Tuning a nanobody against a periplasmic heavy metal sensor

The chemical problem at this site was how to fit a mostly helical surface where greasy side chains sit beside acids, bases and histidines. A binder has to cover the hydrocarbon without burying polar groups that lack a partner. The target was a periplasmic heavy metal sensor from Alphaproteobacteria, possibly just one domain of it.

Target sequence: MTEDQRTRVQELHAAMQAEAIPLGERLITQETDLDRQFATKAVTPVSLQAATAEIGATQAALRLAHLRYHLSTLDVLTPEQGRRYGELRGYQASGGHGHGHKGHH

Starting nanobody: QVQLVETGGGLVQAGGSLRLSCAASGNISSILEMGWYRQAPGKQRELVAAIFYSGSTNYADSVQGRFTISRDNAKNAVYLQMNSLTPEDTAVYFCNAIGFGKDSLWSLFNYWGQGTQVTVSS

All structures and outcomes here reflect how a predictive model saw the interface, and none was measured at the bench. Numbering runs sequentially along each chain, not by an antibody scheme. Every substitution was in the nanobody, and each round was compared with the working design, the best up to that point.

Round 1. F52N replaced a CDR2 ring that lay against the target's E25 and I28. Predicted affinity decreased. The asparagine only grazed E25, the nanobody moved, and its S29, Y53 and S54 lost hydrogen bonds. The ring had probably helped hold those neighbors in position, so F52 stayed.

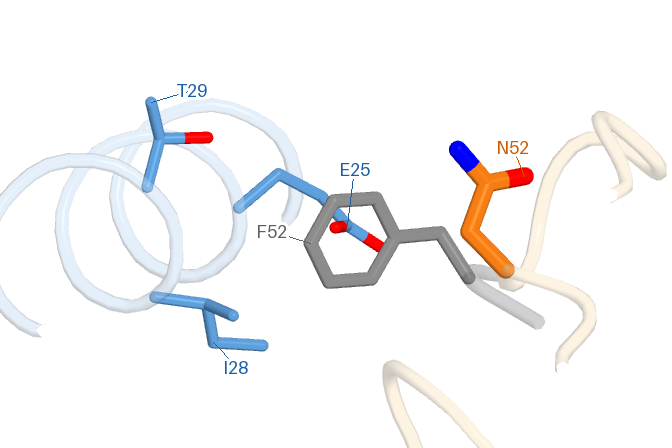
F52N near target E25, I28 and T29, with the old side chain gray, the new one orange and target residues blue. In every panel, a dashed line is a polar contact in that particular model; the discussion ignores those that don't recur across predictions.

Round 2. S54R changed a CDR2 serine that hydrogen-bonded to target E25 through both backbone and side chain. Predicted binding was improved, and this became the working design. Arginine kept the backbone bond, formed a salt bridge with E25 and lay along target I21 and P22. Its long stem and charged tip seemed to suit an acid with hydrophobic neighbors.

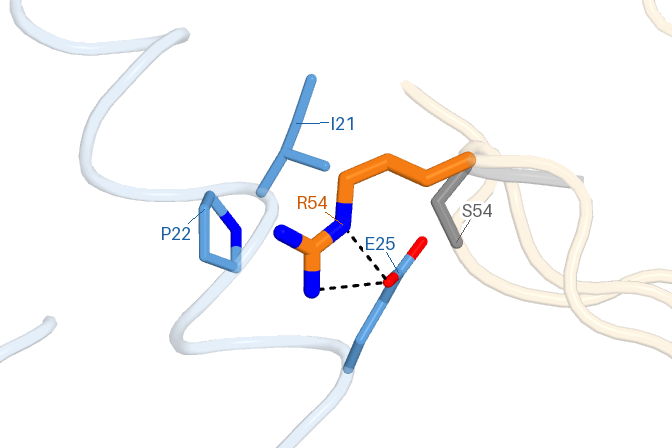
S54R with target I21, P22 and E25.

Round 3. E33D shortened a CDR1 residue touching target I28, while L108G removed a CDR3 side chain resting on target L27. The pair was expected to reduce affinity sharply and was dropped. The model found no reliable binding arrangement. Lost packing on adjacent hydrophobic residues was a plausible cause, but the two effects could not be separated.

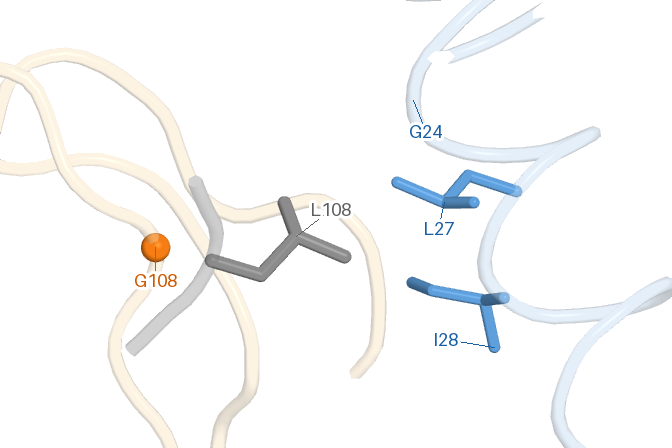
L108G overlaid on the earlier design's pose, with target G24, L27 and I28.

Round 4. S29D altered a CDR1 serine that hydrogen-bonded to target Q17. The variant ranked higher and was carried forward. Aspartate bonded to target H13 as well as Q17, presumably because its two oxygens could accept hydrogen bonds from both.

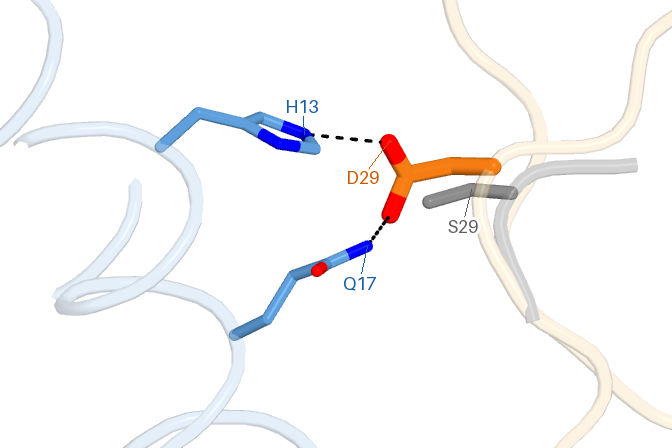
S29D with target H13 and Q17.

Round 5. S107D and L108D put two acids into CDR3, where S107 had brushed target H101 and H104 and L108 had contacted target L27. Predicted binding was reduced, and neither was kept. D107 found no lasting partner, D108 only skimmed target G100, and the nanobody settled differently. A charge would be a poor cover for L27, although either substitution could have contributed.

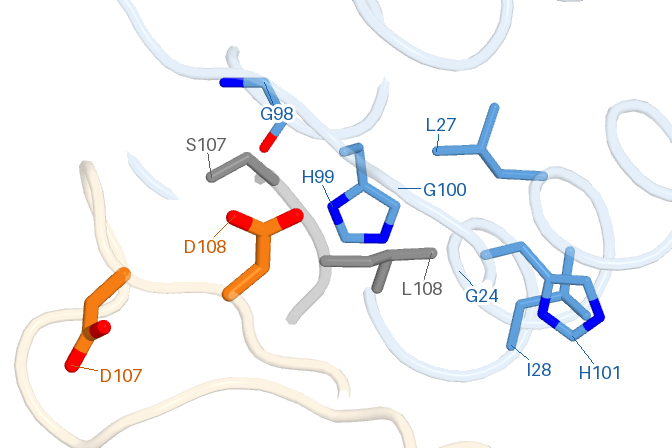
L108D and S107D with target G24, L27, I28 and the G98 to H101 stretch.

Round 6. S30V replaced a CDR1 serine in faint contact with target Q17 and I21. Predicted affinity increased, so the valine joined the working design. It nestled against I21, probably a better match for that hydrocarbon than a hydroxyl was. The binding orientation also adjusted, and the nanobody's F100 left target A20.

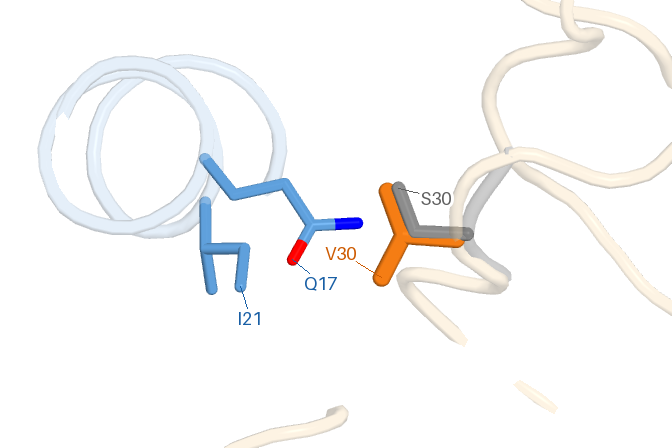
S30V with target Q17 and I21.

Round 7. D29I replaced the aspartate bonded to target H13 and Q17, and W106F shrank a CDR3 ring lying on target R63 and H66. This combination was predicted to bind worse and was set aside. I29 hardly reached Q17, while F106 retained only R63. The missing hydrogen bonds offered an explanation, but this round alone could not establish it.

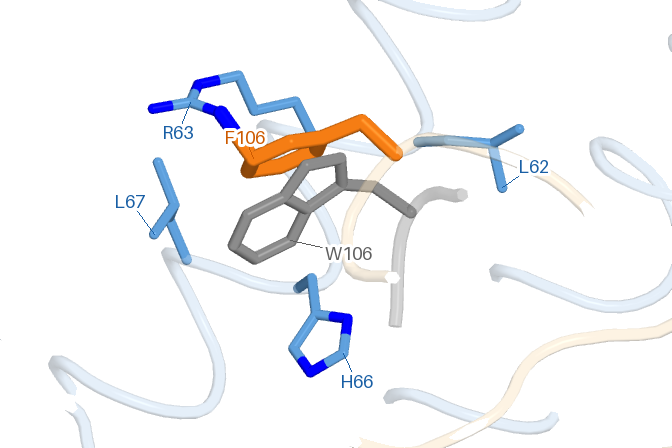
W106F with target L62, R63, H66 and L67.

Round 8. R54Y exchanged the arginine that spanned target I21 and P22 and paired with E25. It ranked lower, leaving R54 in place. Tyrosine contacted only I21, and the nanobody's E33 and F52 came away from target I28. Size alone apparently could not replace the charge pairing and backbone bond.

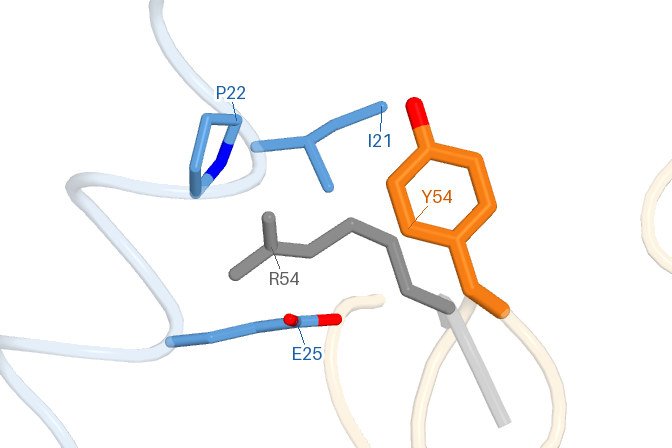
R54Y with target I21, P22 and E25.

Round 9. L32G removed a CDR1 side chain covering target I21, G24, E25 and I28, and D103E lengthened a CDR3 acid loosely near target R89, H101 and K102. Predicted affinity fell, and both were discarded. The nanobody repositioned, with G32 scarcely meeting E25 and I28 and E103 just grazing R89. The leucine's lost packing looked the likelier cause, though it was not tested alone.

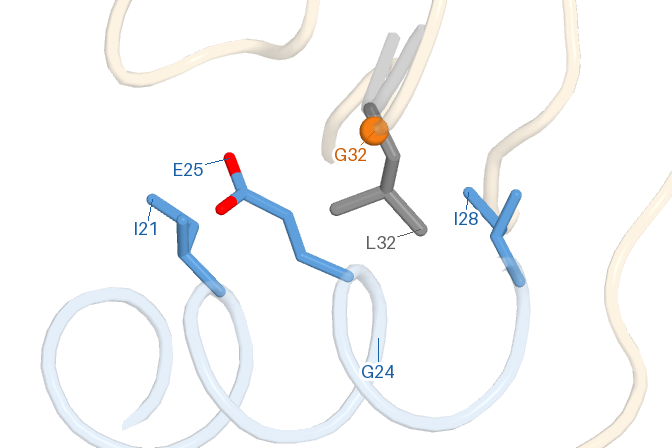
L32G with target I21, G24, E25 and I28.

Round 10. W106F was tried by itself, again replacing the tryptophan on target R63 and H66. Predicted binding was essentially unchanged, and the working design kept W106. Phenylalanine rested on target L62 and R63, so the smaller ring seemed adequate. That pointed to D29I as the main liability in round 7.

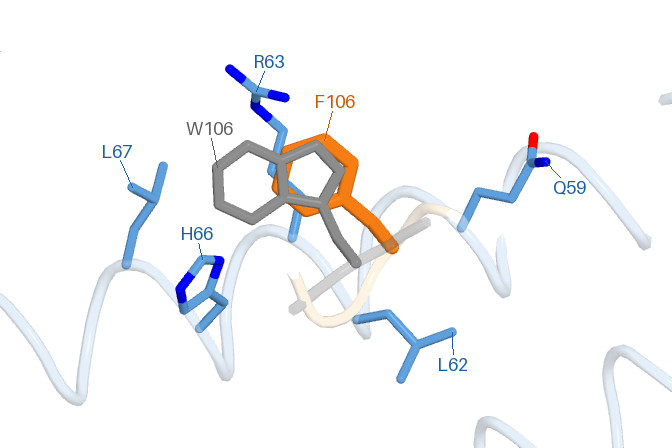
W106F with target Q59, L62, R63, H66 and L67.

Round 11. D103S and L105R were both in CDR3. D103 had marginal contacts around target R89, while L105 leaned on target H66 and made a backbone hydrogen bond to it. The variant ranked about level and was not adopted. S103 stayed loosely near R89, and R105 only brushed H66 and target G90. The contacts did not explain why losing that bond had no apparent cost.

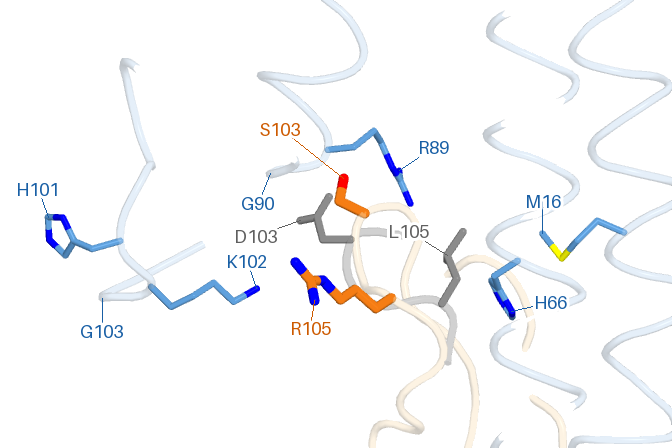
L105R and D103S with target M16, H66, R89, G90, H101, K102 and G103.

Round 12. S104P changed a CDR3 serine with no consistent target partner, and W106F again replaced the ring on target R63 and H66. Together they were expected to enhance affinity, and both entered the working design. P104 lay against target R89 and made a backbone hydrogen bond to target H70, while F106 settled on target M16 and H66. In the adjusted fit, the nanobody's L32, L105 and L108 let go of E25, H66 and L27, respectively. Since W106F alone had been neutral, proline probably made the difference, perhaps by stiffening the loop, though it may have needed F106.

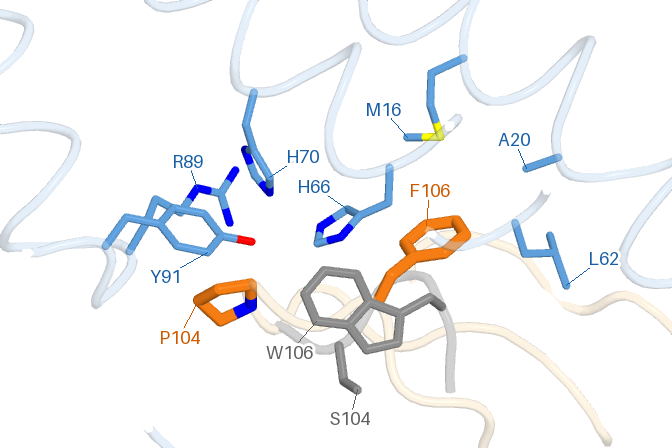
W106F and S104P with target M16, A20, L62, H66, H70, R89 and Y91.

Round 13. I98L moved the branch point of a CDR3 side chain touching target I28. Predicted affinity held about steady, and I98 was retained. Leucine made only slight contact with I28, suggesting some tolerance at this position.

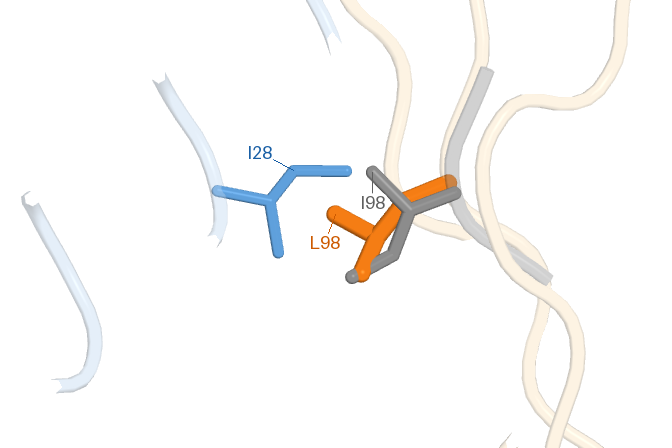
I98L with target I28.

Round 14. D29S and P104S restored two original serines, replacing the aspartate bonded to target H13 and Q17 and the proline engaging target H70 and R89. Predicted binding was reduced, so the reversions were dropped. S29 bonded only to Q17, S104 had no stable partner, and F106 moved from target M16 to R63 as the complex rearranged. This fitted rounds 4 and 12 without showing which loss mattered more.

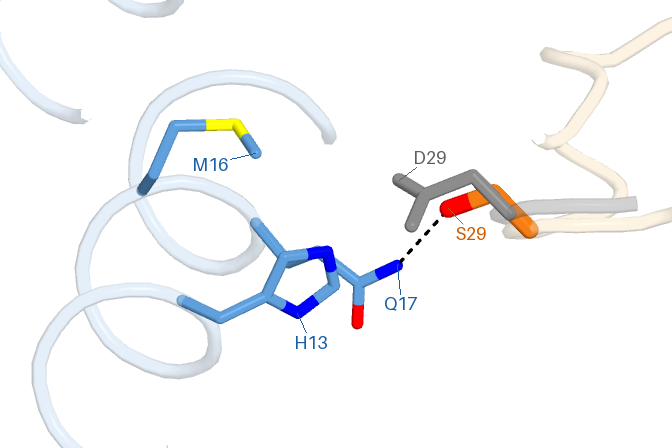
D29S with target H13, M16 and Q17.

Round 15. E33V replaced the CDR1 glutamate lying against target I28. The variant was predicted to bind far worse and was not kept. Valine touched both G24 and I28, but the nanobody was displaced: its D29 left target Q17 for H66, and its V30 lost target I21. The local contacts did not explain this. Possibly glutamate's length or charge helped set the orientation, which would also fit round 3.

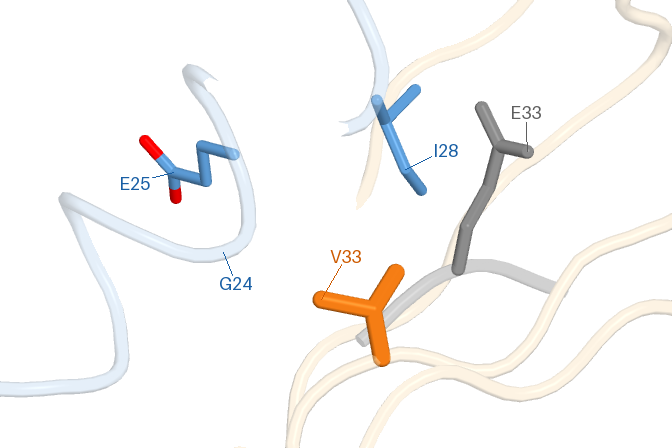
E33V with target G24, E25 and I28.

Round 16. Y53H swapped a CDR2 ring that rested on target I21 and whose backbone bonded to target E25. Predicted binding was about the same, and Y53 remained. Histidine preserved both interactions, probably because either ring could cover I21 and the bond came from the main chain.

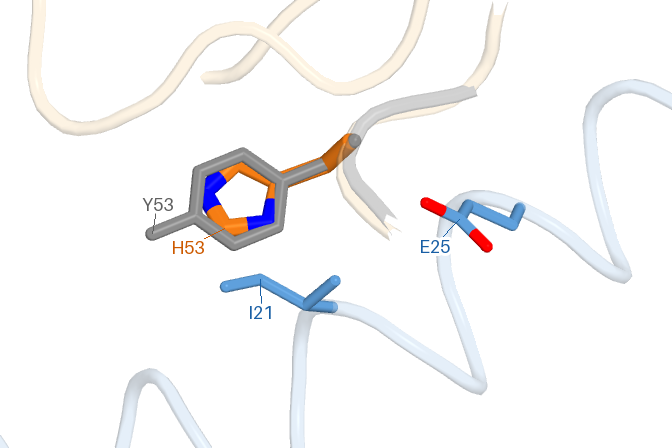
Y53H with target I21 and E25.

The best design overall came from round 12 and carried S29D, S30V, S54R, S104P and W106F. It ranked far higher than the starting nanobody, and its interface was predicted with confidence.

Final sequence: QVQLVETGGGLVQAGGSLRLSCAASGNIDVILEMGWYRQAPGKQRELVAAIFYRGSTNYADSVQGRFTISRDNAKNAVYLQMNSLTPEDTAVYFCNAIGFGKDPLFSLFNYWGQGTQVTVSS

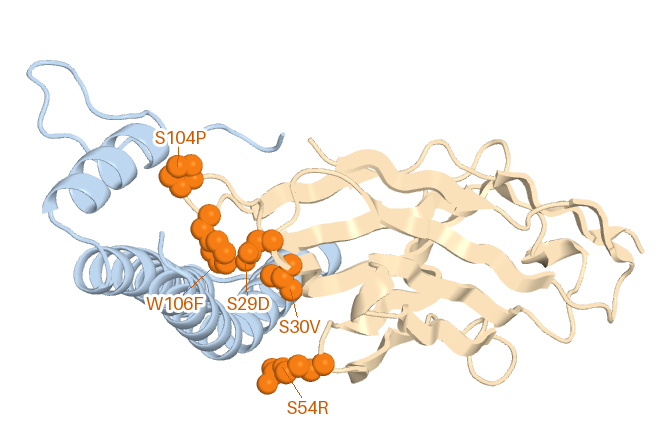
The final complex, with the target pale blue, the nanobody pale orange and side chains that differ from the start as orange spheres.

The predictions favored covering the target's I21 to I28 stretch with hydrophobic nanobody side chains: valine at 30, leucine at 32 and phenylalanine at 52, supported by F100. Polar partners were preferred alongside, with arginine at 54 for target E25 and aspartate at 29 for target H13 and Q17. In CDR3, they favored proline at 104 against target H70 and R89, together with an aromatic ring at 106. Conservative swaps at 53 and 98 were tolerated.

The predictions argued against a small polar residue at 52, tyrosine at 54, losing the hydrogen bonds at 29 and, on evidence from paired substitutions only, glycine at 32 or glycine or aspartate at 108. Above all, they favored leaving E33 alone, since both variants that changed it ranked far lower.